# Designing a minibinder against the bacterial arginine repressor

## The target and its site

The target is the arginine repressor from Bacteria, a protein that controls arginine metabolism genes in response to arginine. The chain modelled here may be one domain of it.

Target sequence: MKTRRLSAIRQVVEGEPVHSQEELRQRLVTMGFDVTQATLSRDIKELGLVKRAADGAYQRAGGDAAPSTAAAAVALSRALGEFLLTVDVAQQLVVIKTGPGQAQMLALAVDRARLPDVVGTIAGDDTILVVCRDQRCAQSTRATLEHLASEA

The binder is a 94-residue helical minibinder.

Starting binder sequence: SEEQKKEIKKQLKVTVVFLKAQFKSIKHQGFSKEELKELRTELKKAEAELLKEYKEAIKSDDENALEKFAKKADKPADKYSKLIDKFFEKKRNQ

A model of the two together, with the target as the first chain:
Amino acid sequence: MKTRRLSAIRQVVEGEPVHSQEELRQRLVTMGFDVTQATLSRDIKELGLVKRAADGAYQRAGGDAAPSTAAAAVALSRALGEFLLTVDVAQQLVVIKTGPGQAQMLALAVDRARLPDVVGTIAGDDTILVVCRDQRCAQSTRATLEHLASEA
Amino acid sequence: SEEQKKEIKKQLKVTVVFLKAQFKSIKHQGFSKEELKELRTELKKAEAELLKEYKEAIKSDDENALEKFAKKADKPADKYSKLIDKFFEKKRNQ
Repeated sequence: MKTRRLSAIRQVVEGEPVHSQEELRQRLVTMGFDVTQATLSRDIKELGLVKRAADGAYQRAGGDAAPSTAAAAVALSRALGEFLLTVDVAQQLVVIKTGPGQAQMLALAVDRARLPDVVGTIAGDDTILVVCRDQRCAQSTRATLEHLASEA
Repeated sequence: SEEQKKEIKKQLKVTVVFLKAQFKSIKHQGFSKEELKELRTELKKAEAELLKEYKEAIKSDDENALEKFAKKADKPADKYSKLIDKFFEKKRNQ
């Protein structure tokens, strides 16, 4: 339960701006977690979350602020336009090729977009493996990436 | 400026593409017709709100029109994405 709760907190603050502990609690309730403010305060400290000086949204200490959905989509589209060379599907994997040393930047943009069919990514130097749950999810993700790249 | 208007239009298109992709993902997850109808209604609301903000932004002579549009686009897009997250979480918590 605690492990799932901490993961959910991380998911929420990385996926959208959250400006207060009560706002965070409310979002966790919609995800099926019933937490007190005291418990959440301890969780925030354990995760190393801090508030940005500029707008008060939670973020990891020394890490990037969670982007909005629209900002993440725009950032992904731009990164695809700049770095994407090819995209293919191998079973449940979407395989993305970039130029040398560019995979990490594009993979970050993919991760921050929180595409629903994506479980996660692994980036090397010029190759990204986008892990999906099955081939249907991978084909859908490929189509989305190609469409977003075309709009870049 | 014309450069700003071009970028505002691009951001509108990209945001709408992304929201539609989220809906497409939900469609193959086995939700009921009633649940999909609710999501489609909220998608249409988000698209309408984004289009409204776009039209306001391109009429503006404000040098900060792009920044203002980007901030205003956050609300309808995030509201829709939160509903998507809620549907996925309900299905996962079993």

Every structure and binding outcome below was computed; none was measured at the bench.

The site was mostly helical. A nonpolar strip ran through the target's Ala70, Ala73, Val74, Ala113 and Leu148, with Leu115 and Pro116 in a neighbouring loop. Charged and polar residues surrounded it: Arg78, Asp117, Arg133, Arg136, His147 and Glu151, with Ser68 and Thr69 at one end.

Helix 1 of the starting binder covered most of this surface. Val14, Val17 and Phe18 met the nonpolar strip, Glu7 formed a salt bridge with Arg78, and Ser25 hydrogen-bonded to Asp117. Helix 3 covered Ser68 and Thr69 through Asp74, Ala77, Asp78 and Ser81. Helix 2 made no listed contact.

## Helix 3 at Ser68 and Thr69

Round 1 tested Asp74→Gln + Ala77→Tyr. In the parent, Asp74 hydrogen-bonded to the target's Ser68, and the small Ala77 rested against Thr69.

The variant was much less likely to bind, by the model. Gln74 kept its bond to Ser68 and added one to the backbone of Thr69, and Tyr77 still touched Thr69. The whole pose shifted, however, and Phe18 lost Thr69 while Val14 lost Ser77 and Glu151. Tyrosine's bulk in place of alanine may have forced the shift, though the pair was not separated. The parent stayed.

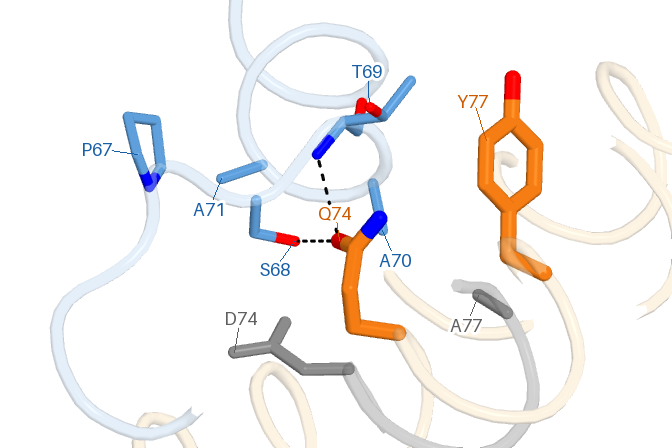
Close-up of Asp74→Gln + Ala77→Tyr, with old side chains in gray, new ones in orange and the target's Pro67, Ser68, Thr69, Ala70 and Ala71 in blue. Each close-up shows one of several predicted models, with close polar atoms joined by dashes; only those that persist from model to model count as bonds in the text.

Round 2 tested Gln29→Asp + Asp78→Glu. Gln29, in the loop after helix 1, sat at the margin of the target's Asp117 and Cys137. Asp78 touched Ser68 and hydrogen-bonded to both the side chain and the backbone of Thr69.

The pair was expected to reduce affinity, and the parent was kept. Glu78 held both bonds to Thr69 but exchanged Ser68 for Pro17, while Asp29 had no steady contact. A negative charge placed near Asp117 probably did not help.

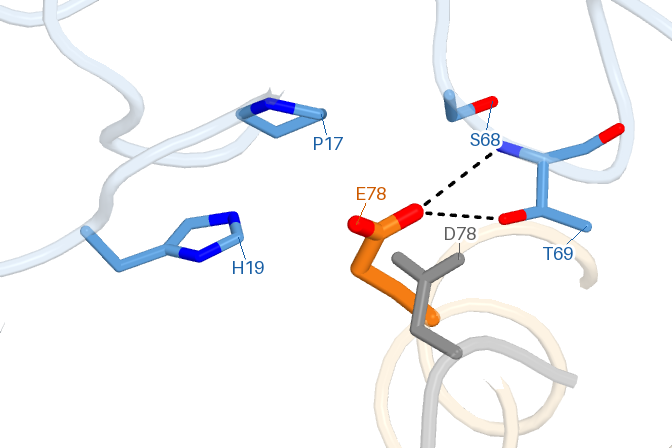
Close-up of Asp78→Glu near the target's Pro17, His19, Ser68 and Thr69.

## Along helix 1, from Glu151 to Arg136

Round 3 tested Lys13→Tyr + His28→Tyr. Lys13 lay against the target's Glu151, and His28, near the other end of the helix, lay against Arg136.

This variant scored below the parent, which therefore stood. Both tyrosines touched the same target residues as their predecessors, but Gln22 lost its contact with Pro116. Losing lysine's positive charge beside Glu151 is a plausible cause, although His28 changed at the same time.

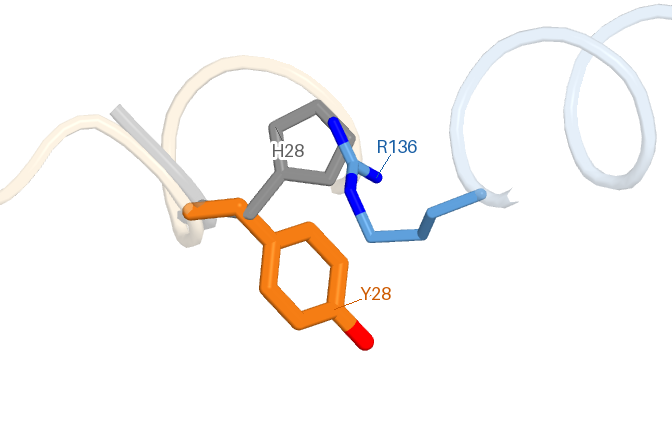
Close-up of His28→Tyr near the target's Arg136, with the old binder laid onto the new pose.

Round 4 tested Thr15→Ile + Val17→Ile. Thr15 touched the target's Ala70, and Val17 touched His147 and Leu148.

Here the modelled interaction got stronger, and the double variant became the new parent. Ile15 reached Val74 as well as Ala70, and Ile17 added Glu151 to its two earlier contacts, while Val14 gave up Glu151. The likely reason is that larger nonpolar side chains filled more of a largely nonpolar surface. How much each isoleucine contributed is unknown.

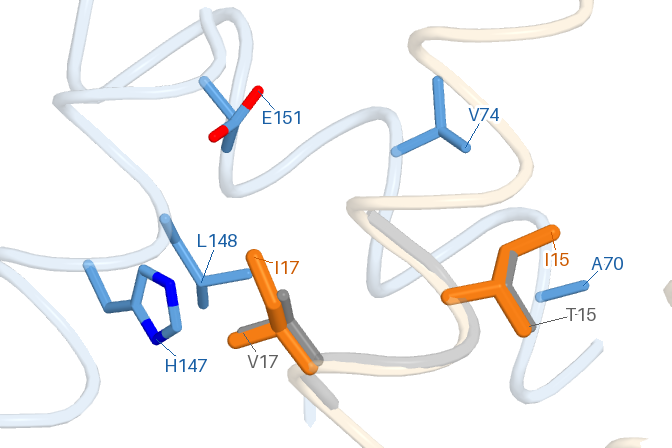
Close-up of Thr15→Ile + Val17→Ile near the target's Ala70, Val74, His147, Leu148 and Glu151.

## Asp78 and Phe18

Round 5 tested Asp78→Leu + Asp85→Gln. Asp78 still held Ser68 and Thr69 as before, and Asp85, further along helix 3, came only marginally near the target's Arg114.

The substitutions were predicted to diminish binding, so the round 4 design remained the parent. Leu78 kept only a marginal contact with Thr69, Ser81 lost its own hydrogen bond there, and Gln85 had no steady contact. Leucine's side chain cannot hydrogen-bond, which probably accounts for part of the loss.

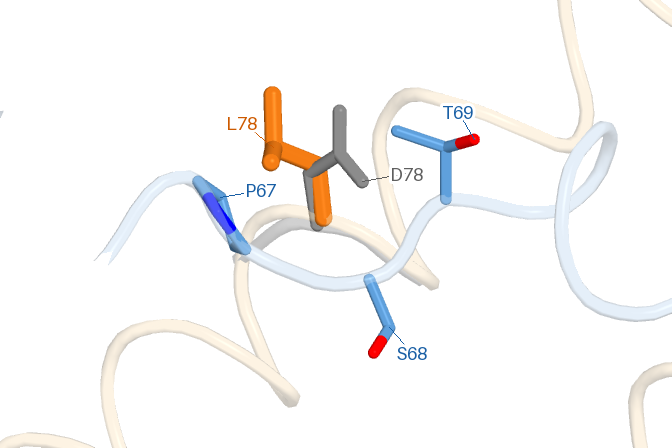
Close-up of Asp78→Leu near the target's Pro67, Ser68 and Thr69, with the old binder laid onto the new pose.

Round 6 tested Gln11→Arg + Phe18→Glu. Gln11 touched the target's Val74. Phe18 sat among Thr69, Ala73, Ala113 and Leu115.

By the model, the variant was far less likely to bind, and the parent did not change. The prediction settled on no reliable placement, so there were no new contacts to interpret. A charged glutamate is a poor match for the nonpolar surroundings of Phe18, which may explain much of the drop, but Gln11→Arg cannot be cleared.

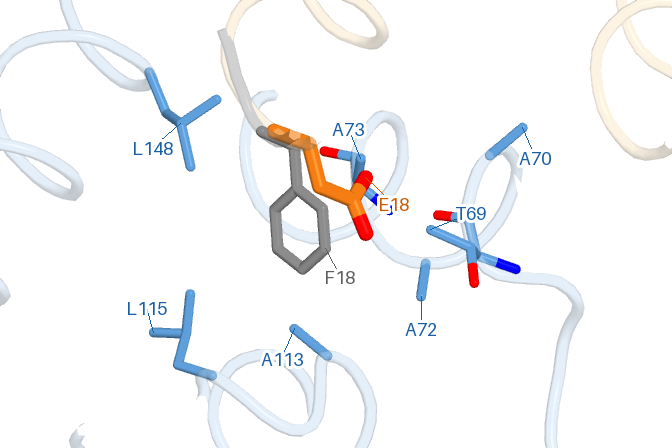
Close-up of Phe18→Glu, laid onto the earlier design's pose, near the target's Thr69, Ala70, Ala72, Ala73, Ala113, Leu115 and Leu148.

## Helix 2 and position 74

Round 7 tested Leu39→Gly + Asp74→Glu. Leu39, in helix 2, had no steady contact with the target. Asp74 hydrogen-bonded to Ser68.

This pair was expected to enhance affinity, and it became the new parent. The contacts only partly fit that result: Glu74 still touched Ser68 but without the hydrogen bond, and Ile15 lost Val74. Elsewhere, Gln29 gained a hydrogen bond to Asp117 and a contact with Cys137. Neither substitution was tested alone, so the source of the gain remains open.

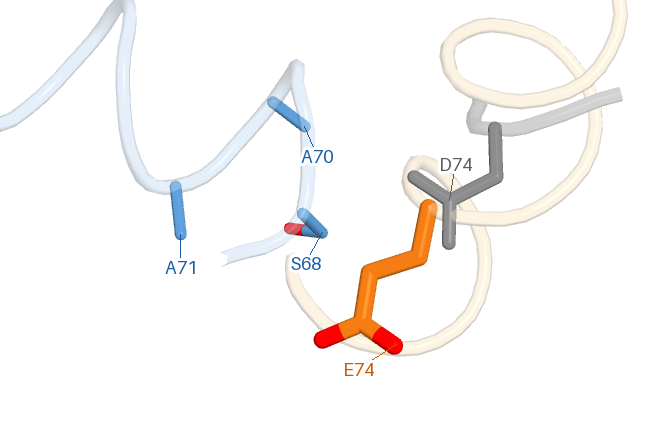
Close-up of Asp74→Glu near the target's Ser68, Ala70 and Ala71.

## Helix 1 and Ala77 revisited

Round 8 tested Ile17→Gln + Ser25→Val. Ile17 touched the target's His147 and Leu148, while Ser25 touched Pro116 and hydrogen-bonded to Asp117.

The modelled interaction became much weaker, and the parent was retained. Gln17 hydrogen-bonded to His147 but lost Leu148. Val25 touched Pro116 and Asp117 without a hydrogen bond. Both changes probably mismatched polarity, with a polar group arriving beside Leu148 and a nonpolar one beside Asp117.

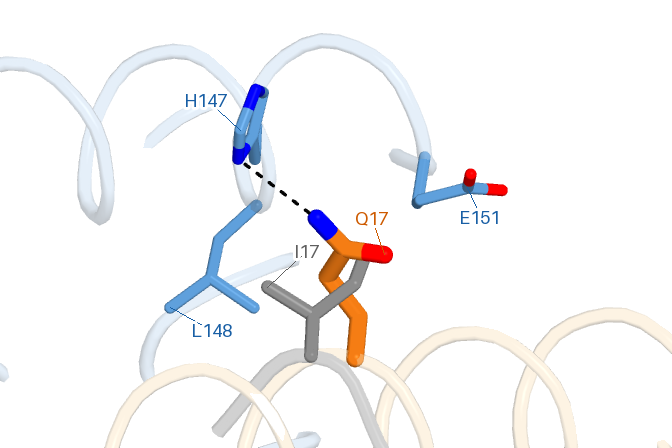
Close-up of Ile17→Gln near the target's His147, Leu148 and Glu151.

Round 9 tested Lys24→Met + Ala77→Leu. Lys24 was marginal to the target's Ser140, and Ala77 touched Thr69 and Ala70.

The variant scored far below the parent, which was kept. Leu77 touched the same two residues and Met24 stayed marginal, but Asp78 lost Ser68 and its bond to the backbone of Thr69, and Ser25 lost its bond to Asp117. Leucine's extra size may have disturbed its neighbours, as tyrosine may have done at this position in round 1.

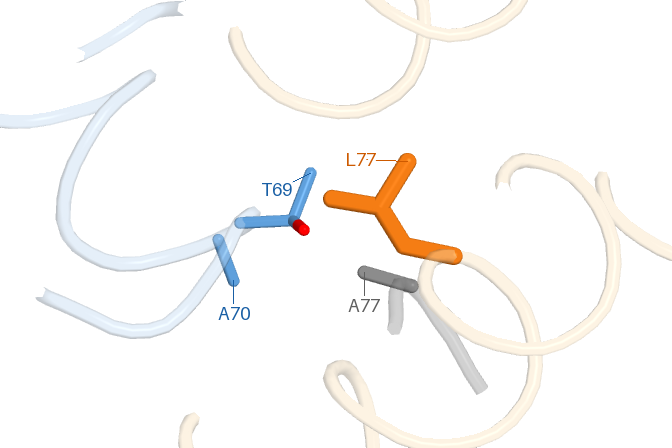
Close-up of Ala77→Leu near the target's Thr69 and Ala70.

Round 10 tested Gln11→Leu + Lys24→Tyr. Gln11 touched the target's Val74, and Lys24 was again marginal to Ser140.

Binding was predicted to weaken, and the parent held its place. Leu11 made only marginal contact with Val74 and Arg78, Tyr24 had no steady contact, and Glu7 lost its salt bridge with Arg78. That lost pairing of opposite charges is the likeliest reason visible in the model.

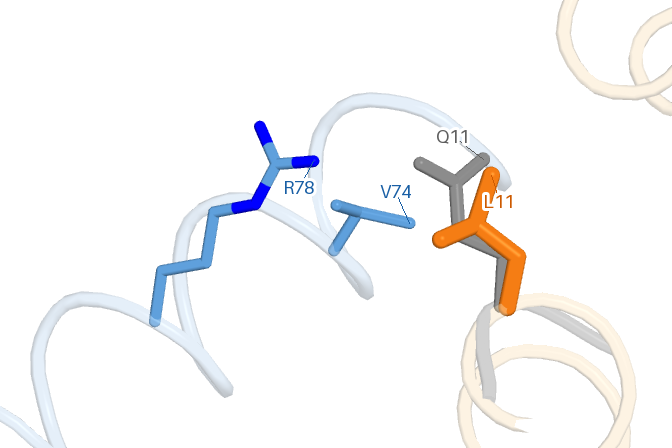
Close-up of Gln11→Leu near the target's Val74 and Arg78.

## Val14 and the residues facing away

Round 11 tested Lys9→Thr + Val14→Ile. Lys9 had no steady target contact, whereas Val14 touched Ala73, Val74 and Ser77.

The model saw essentially no difference, and the parent was not replaced. Ile14 kept all three contacts and added Glu151. Valine and isoleucine are both nonpolar and close in size, which fits the flat result.

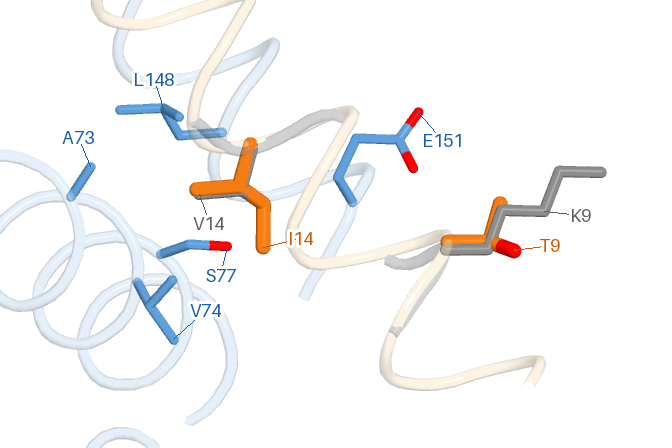
Close-up of Val14→Ile + Lys9→Thr near the target's Ala73, Val74, Ser77, Leu148 and Glu151.

Round 12 tested Leu36→Val + Tyr80→Phe, in helices 2 and 3. Neither old residue had a steady contact with the target.

Predicted binding was practically unchanged, so the parent carried on. The new residues had no steady contact either, although His28 touched Asp117. Two mild changes away from the interface would be expected to matter little.

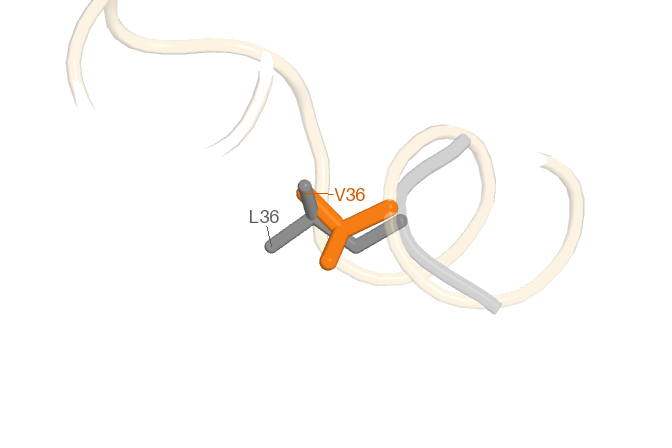
Close-up of Leu36→Val, with no target residue near enough to be drawn.

## The Asp117 edge and Lys13

Round 13 tested His28→Asn + Ala73→Val, both in the binder. His28 now hydrogen-bonded to the target's Asp117 and touched Arg136. The binder's Ala73 was marginal to the target's Ala70.

The variant scored level with the parent, which stayed. Asn28 kept both contacts and added a hydrogen bond to Ser140, Gln29 gained Arg133, and Val73 remained marginal. Asparagine is also polar, which probably let it stand in for histidine.

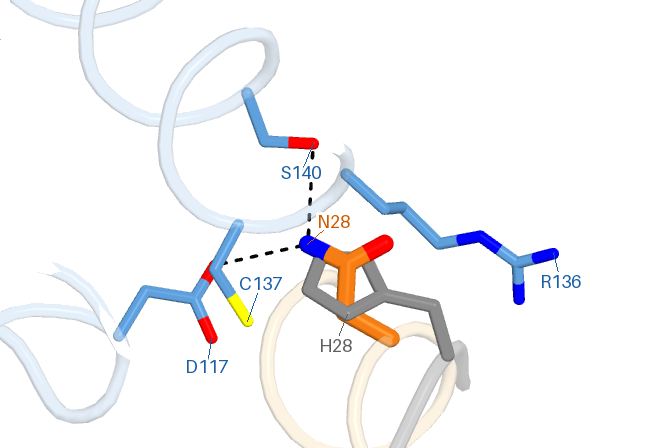
Close-up of His28→Asn, made alongside Ala73→Val, near the target's Asp117, Arg136, Cys137 and Ser140.

Round 14 tested His28→Asn + Lys90→Glu. His28 had the contacts just described, and Lys90, in helix 3, had none that were steady.

Again the model predicted no real change, and the parent remained. Asn28 made the same contacts as in round 13, and Glu90 stayed clear of the target. The extra bond to Ser140 brought no visible benefit in either round.

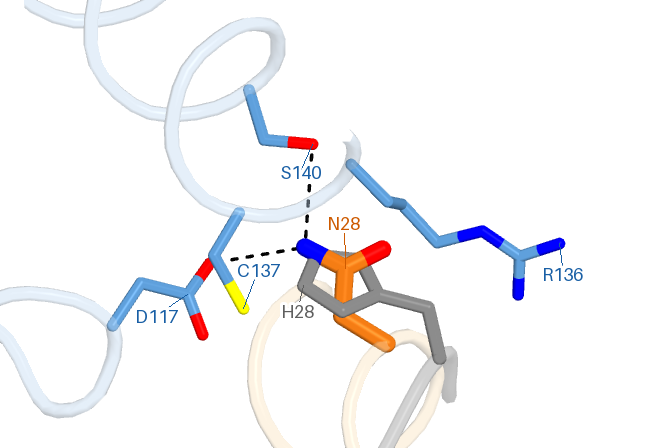
Close-up of His28→Asn, made alongside Lys90→Glu, near the target's Asp117, Arg136, Cys137 and Ser140.

Round 15 tested Lys13→Ile + Ala73→His. Lys13 touched the target's Glu151, and the binder's Ala73 was marginal to Ala70.

The pair was predicted to diminish binding severely, and the parent stood. No dependable pose emerged, so the contacts cannot explain the drop. Replacing a positive charge beside Glu151 with a nonpolar side chain may have contributed, as in round 3, but Ala73→His may matter as much.

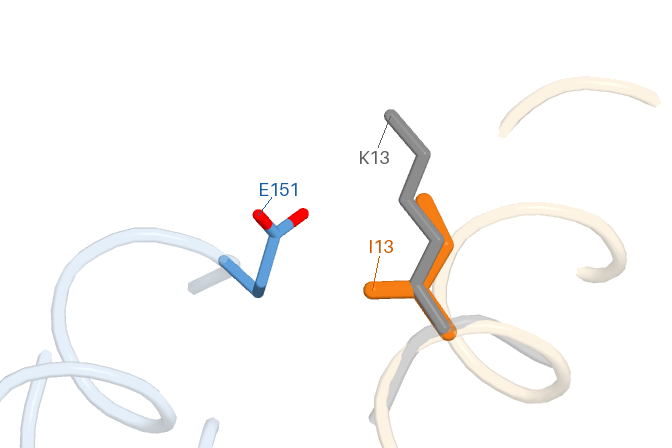
Close-up of Lys13→Ile near the target's Glu151.

## The best design

The best design was the parent from round 7, which carried Thr15→Ile, Val17→Ile, Leu39→Gly and Asp74→Glu. By the model, it was far more likely to bind than the starting design.

Best binder sequence: SEEQKKEIKKQLKVIVIFLKAQFKSIKHQGFSKEELKEGRTELKKAEAELLKEYKEAIKSDDENALEKFAKKAEKPADKYSKLIDKFFEKKRNQ

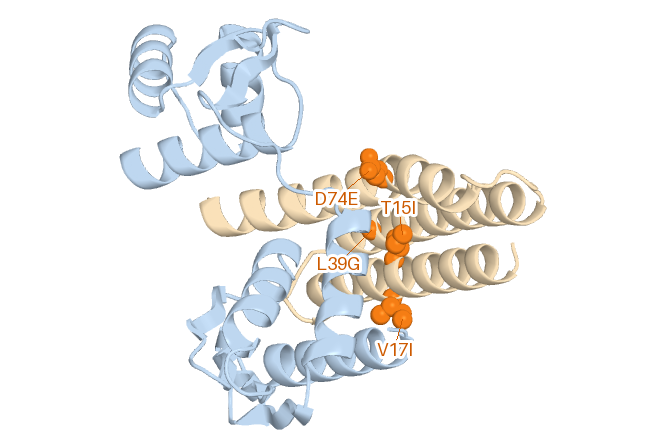
The whole complex, with the target in pale blue, the binder in pale orange and the side chains that differ from the start shown as orange spheres.

## What this target wants from a binder

The predictions favor a helix 1 that is nonpolar where it crosses the strip and polar or charged at its edges. Positions 14, 15, 17 and 18 carry the nonpolar part. Isoleucine suited 15 and 17 when introduced together, valine and isoleucine were equivalent at 14, and phenylalanine is the safer choice at 18. Glutamine at 17 and glutamate at 18 both accompanied large predicted losses.

Around that strip, the predictions favor Lys13 near Glu151, Glu7 paired with Arg78, and glutamine at 11. Near Asp117, they favor Ser25 and Gln29, with either histidine or asparagine at 28. Each warning here comes from paired substitutions, so the blame is shared.

On helix 3, position 77 appears to need something small: tyrosine and leucine each came with a large predicted loss. Asp78 is best kept for its hydrogen bonds to Thr69, since neither glutamate nor leucine came with an improvement. Glutamate at 74 belongs to the best design, but its benefit cannot be separated from that of Leu39→Gly, so testing those two individually would be the most informative next step.